The target was a hydrolase from Actinomycetes, possibly a single domain of it.

Target sequence: MRVALVQMAASTDPNANLTTIEKLTSGIEADLVVLPEAVMHDFGNPDTPLGPAAQPLDGPFVSAIAGLARQLDATVIAGMFEVSGDPDRPHNTLVALAPDGTLAGTYRKAHLYDSFGYRESDRLLRGPAEPAVLTVNGHSLGLLTCYDLRFPEHARALVDAGADNLVVPAAWVRGPLKEDHWETLVRARAIENTVYVAAAAQCGRAYCGRSMLVDPLGVAVSAAGEAEGVIGGEIDLHRLASVRERNPALQHRRAWPTSTTHHEHAQQDG

Starting nanobody (VHH), numbered sequentially along the chain: QVQLVESGGGLVQAEGSLRLSCLVSGDGFSTARLGWYRQAPGKQREFVARIMEDGSTDYADSVRGRFTISKDNSKKTLYLQMGSLQPEDTAVYYCRLTSPGRYWGQGTQVTVSS

The predicted pose of the binder on its target:
């Protein structure tokens, strides 16, 4: 499966962002195109509410991405702020549009970025803690968004749900050591789960860039620097199977006890 | 190897009709994802119509109701029936196969005179 990862700096103007998306994706030959977290509308000033920026799944942004998916003859994954049951706090949502322009799936970010002085949960509503997996060209894609990357149990739950690769749209905030965390965690998720990781990041003043396609041995197939652009590569199920034969670590997992509060239910683990 | 050969282009009067053909070599034609794209002078290549792997069809809004995509599995041929042609339909038309693989034809010129 041919994958293209789009790295860009989104603004708070969805029409300007769509123009940049169309320019960067013009003429791409890929089966899967991954756009960053919040590529519809950047988070902007922390004091500005995001409710007014929200769109429904049948709104103009999703319609434009469906048109792009039809034009490219590819599945396109994009980040947006989606209308929720809370008018003040939209979801931080990934949408996947199939080559026929239909909505193939959604993922609402489960781990909101309430860390390093940020309070994403003040502006956005968390999604349910359940794995989001979708099929593209016989590949099973597990969806993670940005901060989700810090939770290895989430990536493992996607692999247990059948994911052979992880797709990670992000707006990873730059800062001391945070760029190293980005690279380390992307590669760690690939290595420890024996999967490909396709990570598409925002760049610019606030974000690190450094989008990456990583194979099941943690080798960078392609990588970006700080600038806007597109990187790509192949996700190869034959290579994945070969790596898993050489390193069957997923088959060696043990069930570890997590609590002793239910003493009468202590069981042997398999 | 897959090859795509378009034919049926030419000069036509406005409000006229034309049928494009694309002969596809190789196996798997009946379940392939097949389409037509066009490129007008000074513009980007744009989607026109597609037949999906399941046989369902999709059209660009600019051609919906005027153009009909179809195929003949026995002849391994994709068709585009173009009706109510306008000068803005003038373009090079390309045949496209994107499942399995990714292939373009060489294109056929369609010119609509006013």
């Amino acid at each position: 499966m041919r994958v293209a990862l789009v790295q860009m700096a989104a603004s708070t103007d969805p029409n300007a962002n769509l123009t940049t998306i169309e320019k960067l994706t013009s003429g791409i030959e890929a089966d899967l195109v991954v756009l960053p977290e919040a590529v519809m509308h950047d988070f902007g000033n922390p004091d500005t509410p995001l409710g007014p920026a929200a769109q429904p799944l049948d709104g103009p942004f999703v319609s434009a991405i469906a048109g792009l998916a039809r034009q490219l003859d590819a599945t396109v994954i994009a980040g947006m702020f989606e209308v929720s049951g809370d008018p003040d706090r939209p979801h931080n949502t990934l949408v996947a549009l199939a080559p026929d322009g239909t909505l193939a799936g959604t993922y609402r970010k489960a781990h909101l970025y309430d860390s390093f002085g940020y309070r994403e949960s003040d502006r956005l509503l968390r999604g349910p803690a359940e794995p989001a997996v979708l099929t593209v060209n016989g590949h099973s894609l597990g969806l993670l968004t940005c901060y989700d990357l810090r939770f290895p149990e989430h990536a493992r739950a996607l692999v247990d749900a059948g994911a052979d690769n992880l797709v990670v749209p992000a707006a990873w905030v730059r800062g001391p050591l945070k760029e190293d965390h980005w690279e380390t965690l992307v590669r760690a998720r690939a290595i420890e789960n024996t999967v490909y990781v396709a990570a598409a990041a925002q760049c610019g003043r606030a974000y690190c860039g450094r989008s990456m396609l990583v194979d099941p041995l943690g080798v960078a197939v392609s990588a970006a620097g700080e600038a806007e652009g597109v990187i790509g590569g192949e996700i190869d199920l034959h290579r994945l199977a070969s790596v898993r034969e050489r390193n069957p670590a997923l088959q060696h997992r043990r069930a570890w006890p997590t609590s002793t509060t239910h003493h009468e239910h202590a069981q042997q683990d398999g | 190897q897959v090859q795509l050969v378009e034919s049926g282009g030419g000069l036509v009067q406005a409000e006229g009709s034309l049928r494009l053909s694309c002969l596809v070599s190789g196996d798997g034609f009946s379940t392939a994802r097949l389409g037509w794209y066009r490129q007008a002078p000074g513009k980007q290549r744009e989607f026109v119509a597609r037949i999906m792997e399941d046989g369902s069809t999709d059209y660009a809004d600019s051609v919906r109701g005027r153009f009909t995509i179809s195929k003949d599995n026995s002849k391994k041929t994709l068709y585009l029936q173009m009706g109510s042609l306008q000068p803005e339909d003038t373009a090079v038309y390309y045949c496209r196969l994107t499942s399995p693989g990714r292939y373009w034809g060489q294109g056929t010129q369609v010119t609509v005179s006013s």

All structures and changes in binding described here were computed, and none was measured.

Step 1 introduced R33Q/R102G, and the modelled interface deteriorated sharply. In CDR1, R33 had formed a salt bridge with target D73 and rested against target P99. In CDR3, R102 had paired with target D31 and lain against target R2 and E29. The variant had no reliable binding pose. Losing these charge pairs may explain this, but the two changes could not be judged separately.

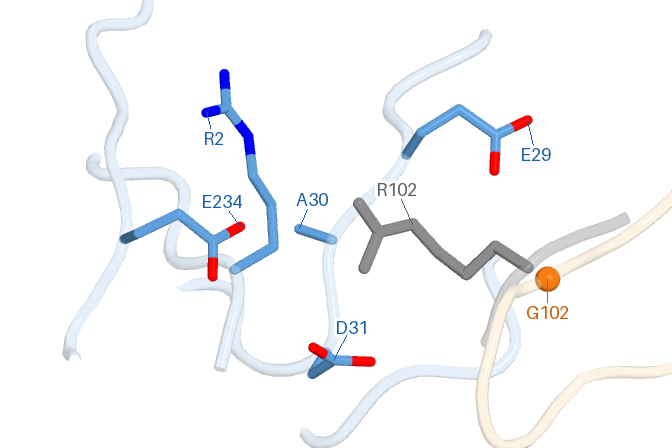
R102G overlaid on the earlier pose near target R2, E29 and D31, with the old side chain gray, the new one orange and target residues blue. The close-ups each come from a single predicted structure, whose polar contacts are dashed; the discussion ignores those that don't recur across predictions.

Step 2, R33T/R96S, came out far behind the starting design in the prediction. It removed the salt bridge from R33 to target D73 and that from R96, in CDR3, to target E29, and the nanobody could no longer be placed with confidence. Short, neutral side chains probably could not replace arginine's reach and charge.

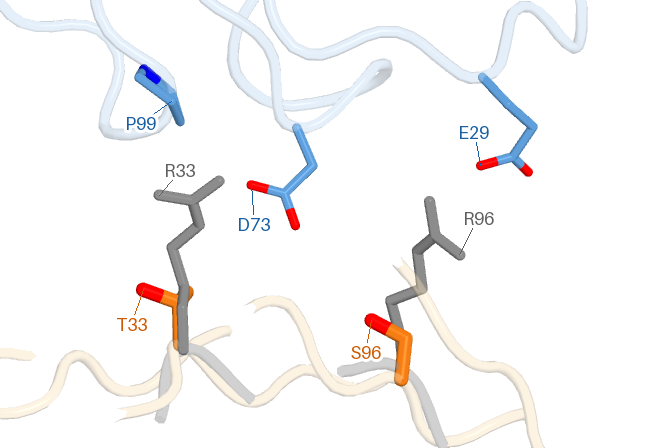
R33T/R96S overlaid on the earlier pose, with target E29, D73 and P99.

In step 3, the CDR3 changes T98S/R102F were predicted to stabilize the complex, and the variant became the running best. S98 kept threonine's hydrogen bond to target D73, though not its packing there. F102 gave up the salt bridge to target D31 but lay against target R2, E29 and A30, without placing a positive charge beside R2. Binder R33 also gained a hydrogen bond to the backbone of D73, and binder R96 a salt bridge to its side chain. Relief of repulsion plausibly helped, although neither change was tested alone.

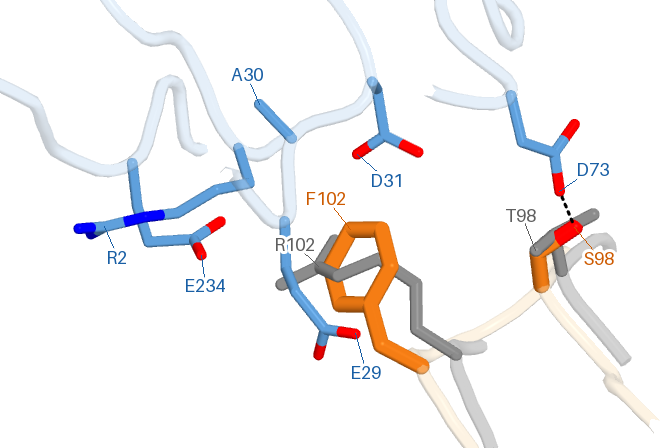
T98S/R102F, with target R2, E29, A30, D31 and D73.

With R50Y in CDR2, step 4 fell far behind the running best in the prediction. R50 had formed a salt bridge with target D73 and hydrogen bonds to the backbone of target R70 and P99. The nanobody now adopted a different pose, with Y50 against target P87. This suggested that the arginine's network had helped fix the original orientation.

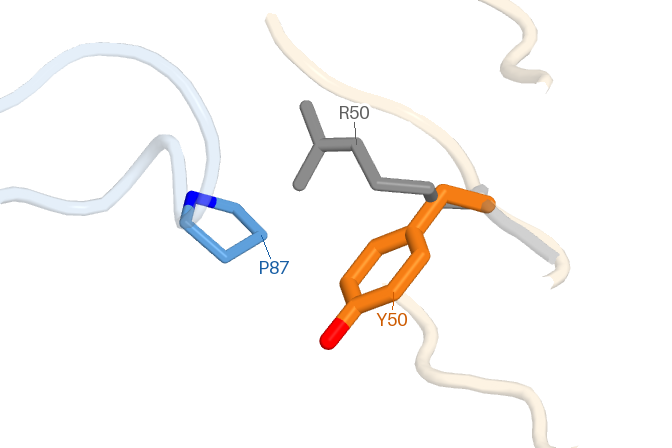
R50Y beside target P87, with the earlier binder overlaid on the new pose.

Step 5 made the change R96V, which was predicted to destabilize the complex severely. R96 had bridged target E29 and D73, whereas the valine variant yielded no dependable pose. A short hydrocarbon side chain presumably left both carboxylates without this partner.

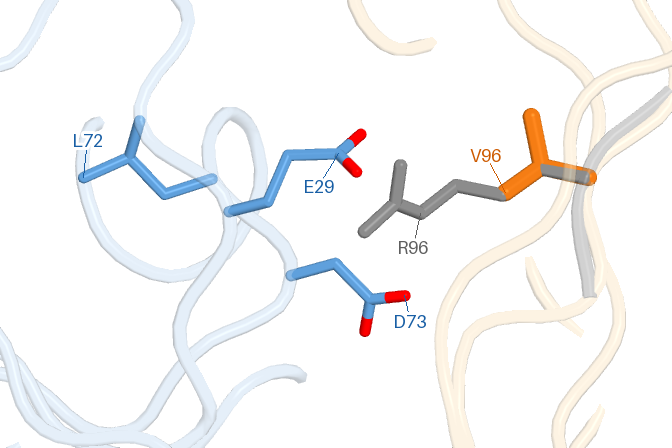
R96V overlaid on the earlier pose, with target E29, L72 and D73.

The modelled interface improved in step 6 with D58L, in CDR2, which was carried forward. D58 had formed a salt bridge with target R70 but also sat against the like-charged target D100. Leucine kept contact with both, and probably gained by taking a negative charge away from D100. In the framework, F47 now rested against target Q71, and R64 was no longer close to the positive R70. The gain came even though binder R96 lost its salt bridges in this model.

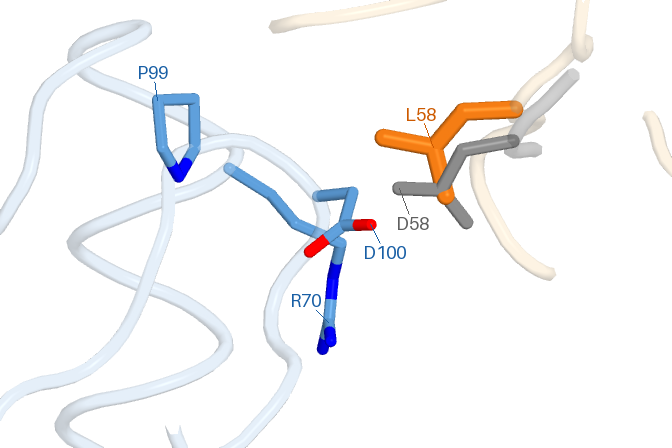
D58L, with target R70, P99 and D100.

Step 7, R96Y, came out far behind in the prediction. In the running best, R96 only grazed target E29, L72 and D73, yet replacing it left no credible pose. Those weak contacts did not explain so large a loss. The arginine's charge may still have mattered near the acidic residues, or the ring may have fitted poorly.

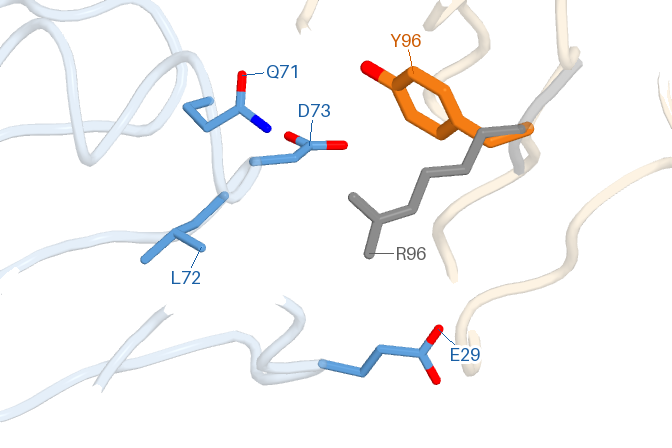
R96Y overlaid on the earlier pose, with target E29, Q71, L72 and D73.

F102W, in step 8, was predicted to destabilize the complex. Tryptophan kept phenylalanine's contacts with target R2, E29 and A30 and also reached target D31. However, binder R33 lost its hydrogen bond to the backbone of target D73, and binder S98 lost its packing against that residue. The larger ring may have shifted the neighboring loops.

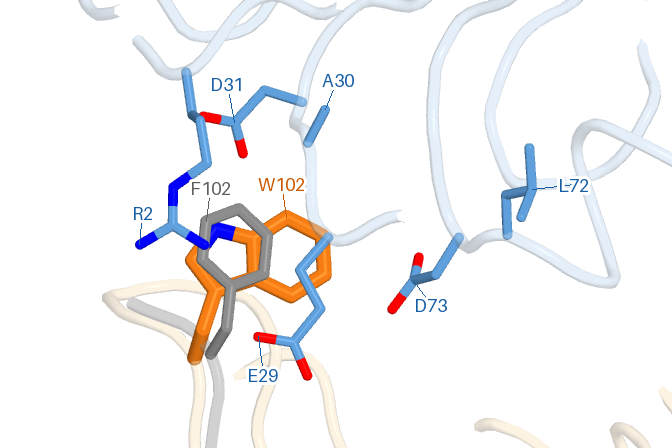
F102W, with target R2, E29, A30 and D31.

In step 9, R50N caused the modelled interface to deteriorate greatly, and no trustworthy pose emerged. Asparagine can donate hydrogen bonds, but it is uncharged and was probably too short to link target D73 with the backbone of target R70 and P99, as arginine had.

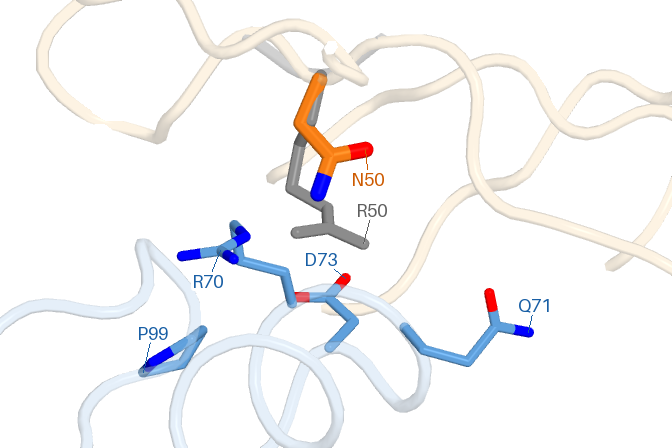
R50N overlaid on the earlier pose, with target R70, Q71, D73 and P99.

Step 10 tested R33N, which ended far behind the running best in the prediction. R33 had held target D73 through both side chain and backbone and had lain against target P99, whereas N33 merely brushed D73. Binder M52 also lost contact with target D100, and binder S98 its packing against D73. Made alone, this change pointed to a need for length and positive charge at position 33.

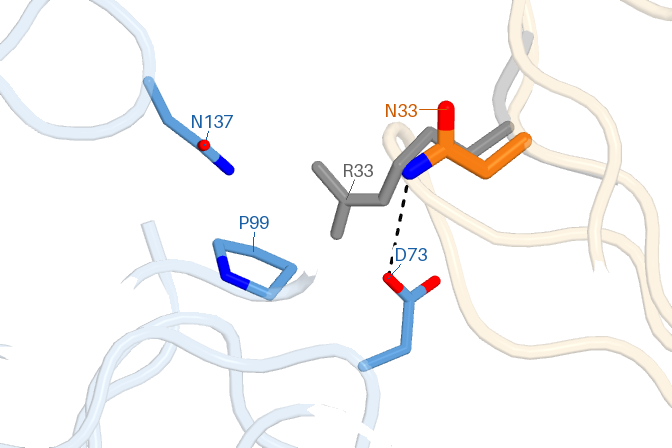
R33N, with target D73, P99 and N137.

L58Y, in step 11, was predicted to destabilize the complex strongly. Tyrosine gained a hydrogen bond to target D100 but gave up leucine's contact with target R70. Other contacts disappeared too: binder R33 with target P99, binder M52 with target D100, and framework Q44 with target S26. The bulkier ring may have pushed the nanobody out of register.

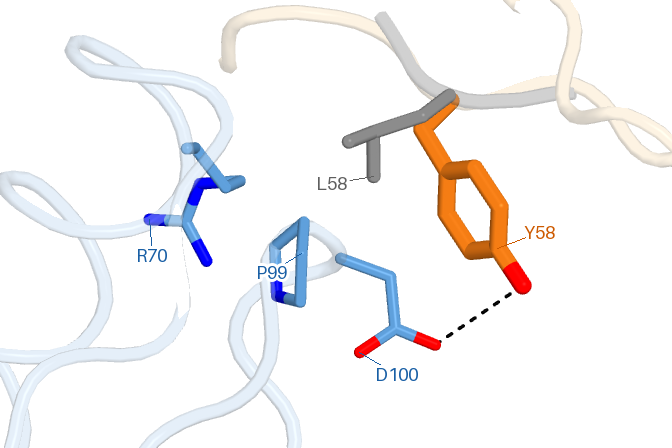
L58Y, with target R70, P99 and D100.

The modelled interface deteriorated in step 12 with F102Y. Tyrosine preserved the packing against target R2, E29 and A30 and added hydrogen bonds to the side chain and backbone of target D31, while binder M52 lost contact with target D100. The contacts offered no clear explanation, but as with tryptophan, a larger ring reaching D31 brought no predicted benefit.

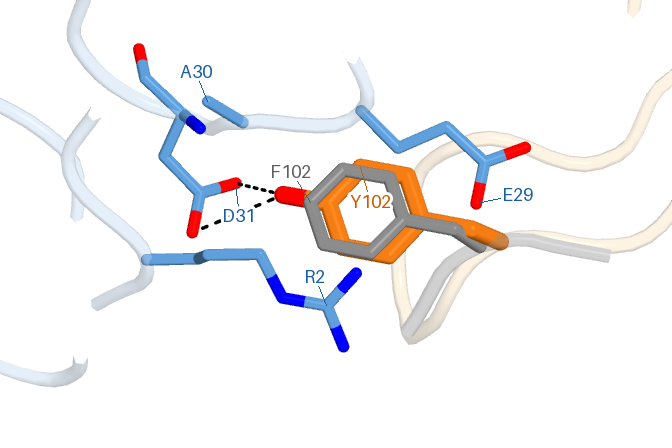
F102Y, with target R2, E29, A30 and D31.

In step 13, S99N in CDR3 came out ahead in the prediction and became the running best. Serine had made no consistent contact with the target, and asparagine only skimmed target N137. Binder R96, however, recovered its salt bridges to target E29 and D73, and binder F102 extended its contact to target D31, although binder S98 no longer lay snugly against D73. The benefit was probably indirect, through the positioning of the loop.

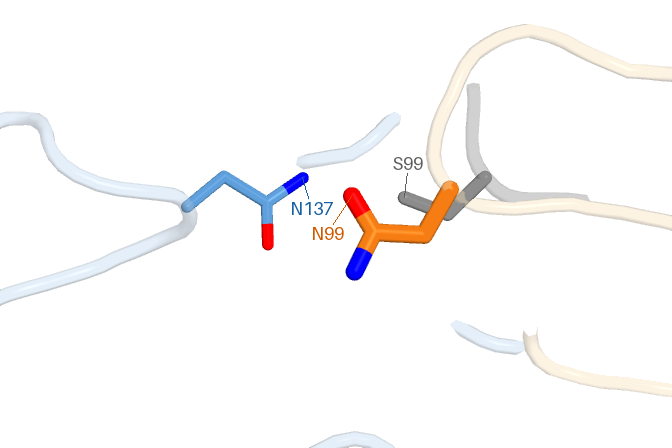
S99N, with target N137.

Step 14 combined R50Y/R96K and was predicted to destabilize the complex severely, leaving no reliable pose. R50 had tied target D73 to the backbone of target R70 and P99, and R96 had paired with target E29 and D73. Lysine retained the positive charge, but because R50Y alone had already caused a large loss, its suitability remained unknown.

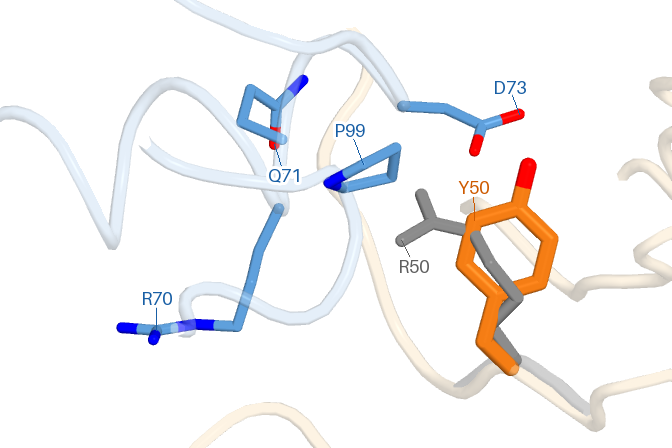
R50Y overlaid on the earlier pose, with target R70, Q71, D73 and P99.

The best design overall was that of step 13, carrying D58L/T98S/S99N/R102F. It came out far ahead of the starting nanobody in the prediction, with a confidently modelled interface.

Final sequence: QVQLVESGGGLVQAEGSLRLSCLVSGDGFSTARLGWYRQAPGKQREFVARIMEDGSTLYADSVRGRFTISKDNSKKTLYLQMGSLQPEDTAVYYCRLSNPGFYWGQGTQVTVSS

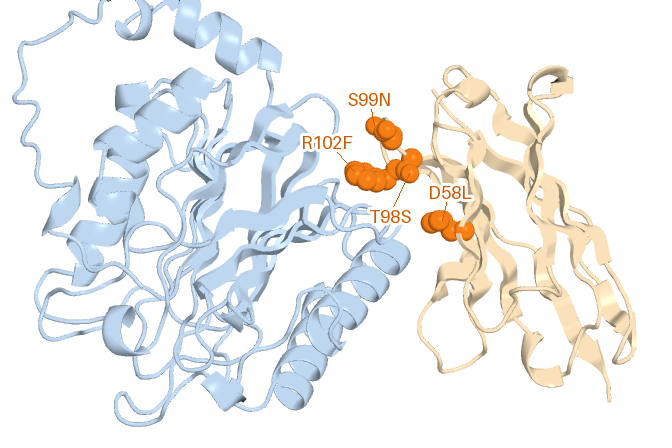
The final complex, with the target pale blue, the binder pale orange and the side chains that differ from the start as orange spheres.

The predictions favored arginines at binder positions 33, 50 and 96, gathered around target D73, with R50 also engaging the target backbone and R96 reaching target E29. Binder S98 added a hydrogen bond to D73. Around this charged center, they favored moderately sized nonpolar side chains: leucine at 58, between target R70 and D100, and phenylalanine at 102, against target R2 and E29 to D31. Asparagine was preferred to serine at 99. Framework Y37, R45 and F47 engaged target Q71, Q44 bonded to target S26, and W104 to target E29, though none was varied. The predictions argued against neutral replacements for the three central arginines and against larger side chains at 58 and 102, even ones that added hydrogen bonds. They also suggested avoiding like charges beside target R2 and D100.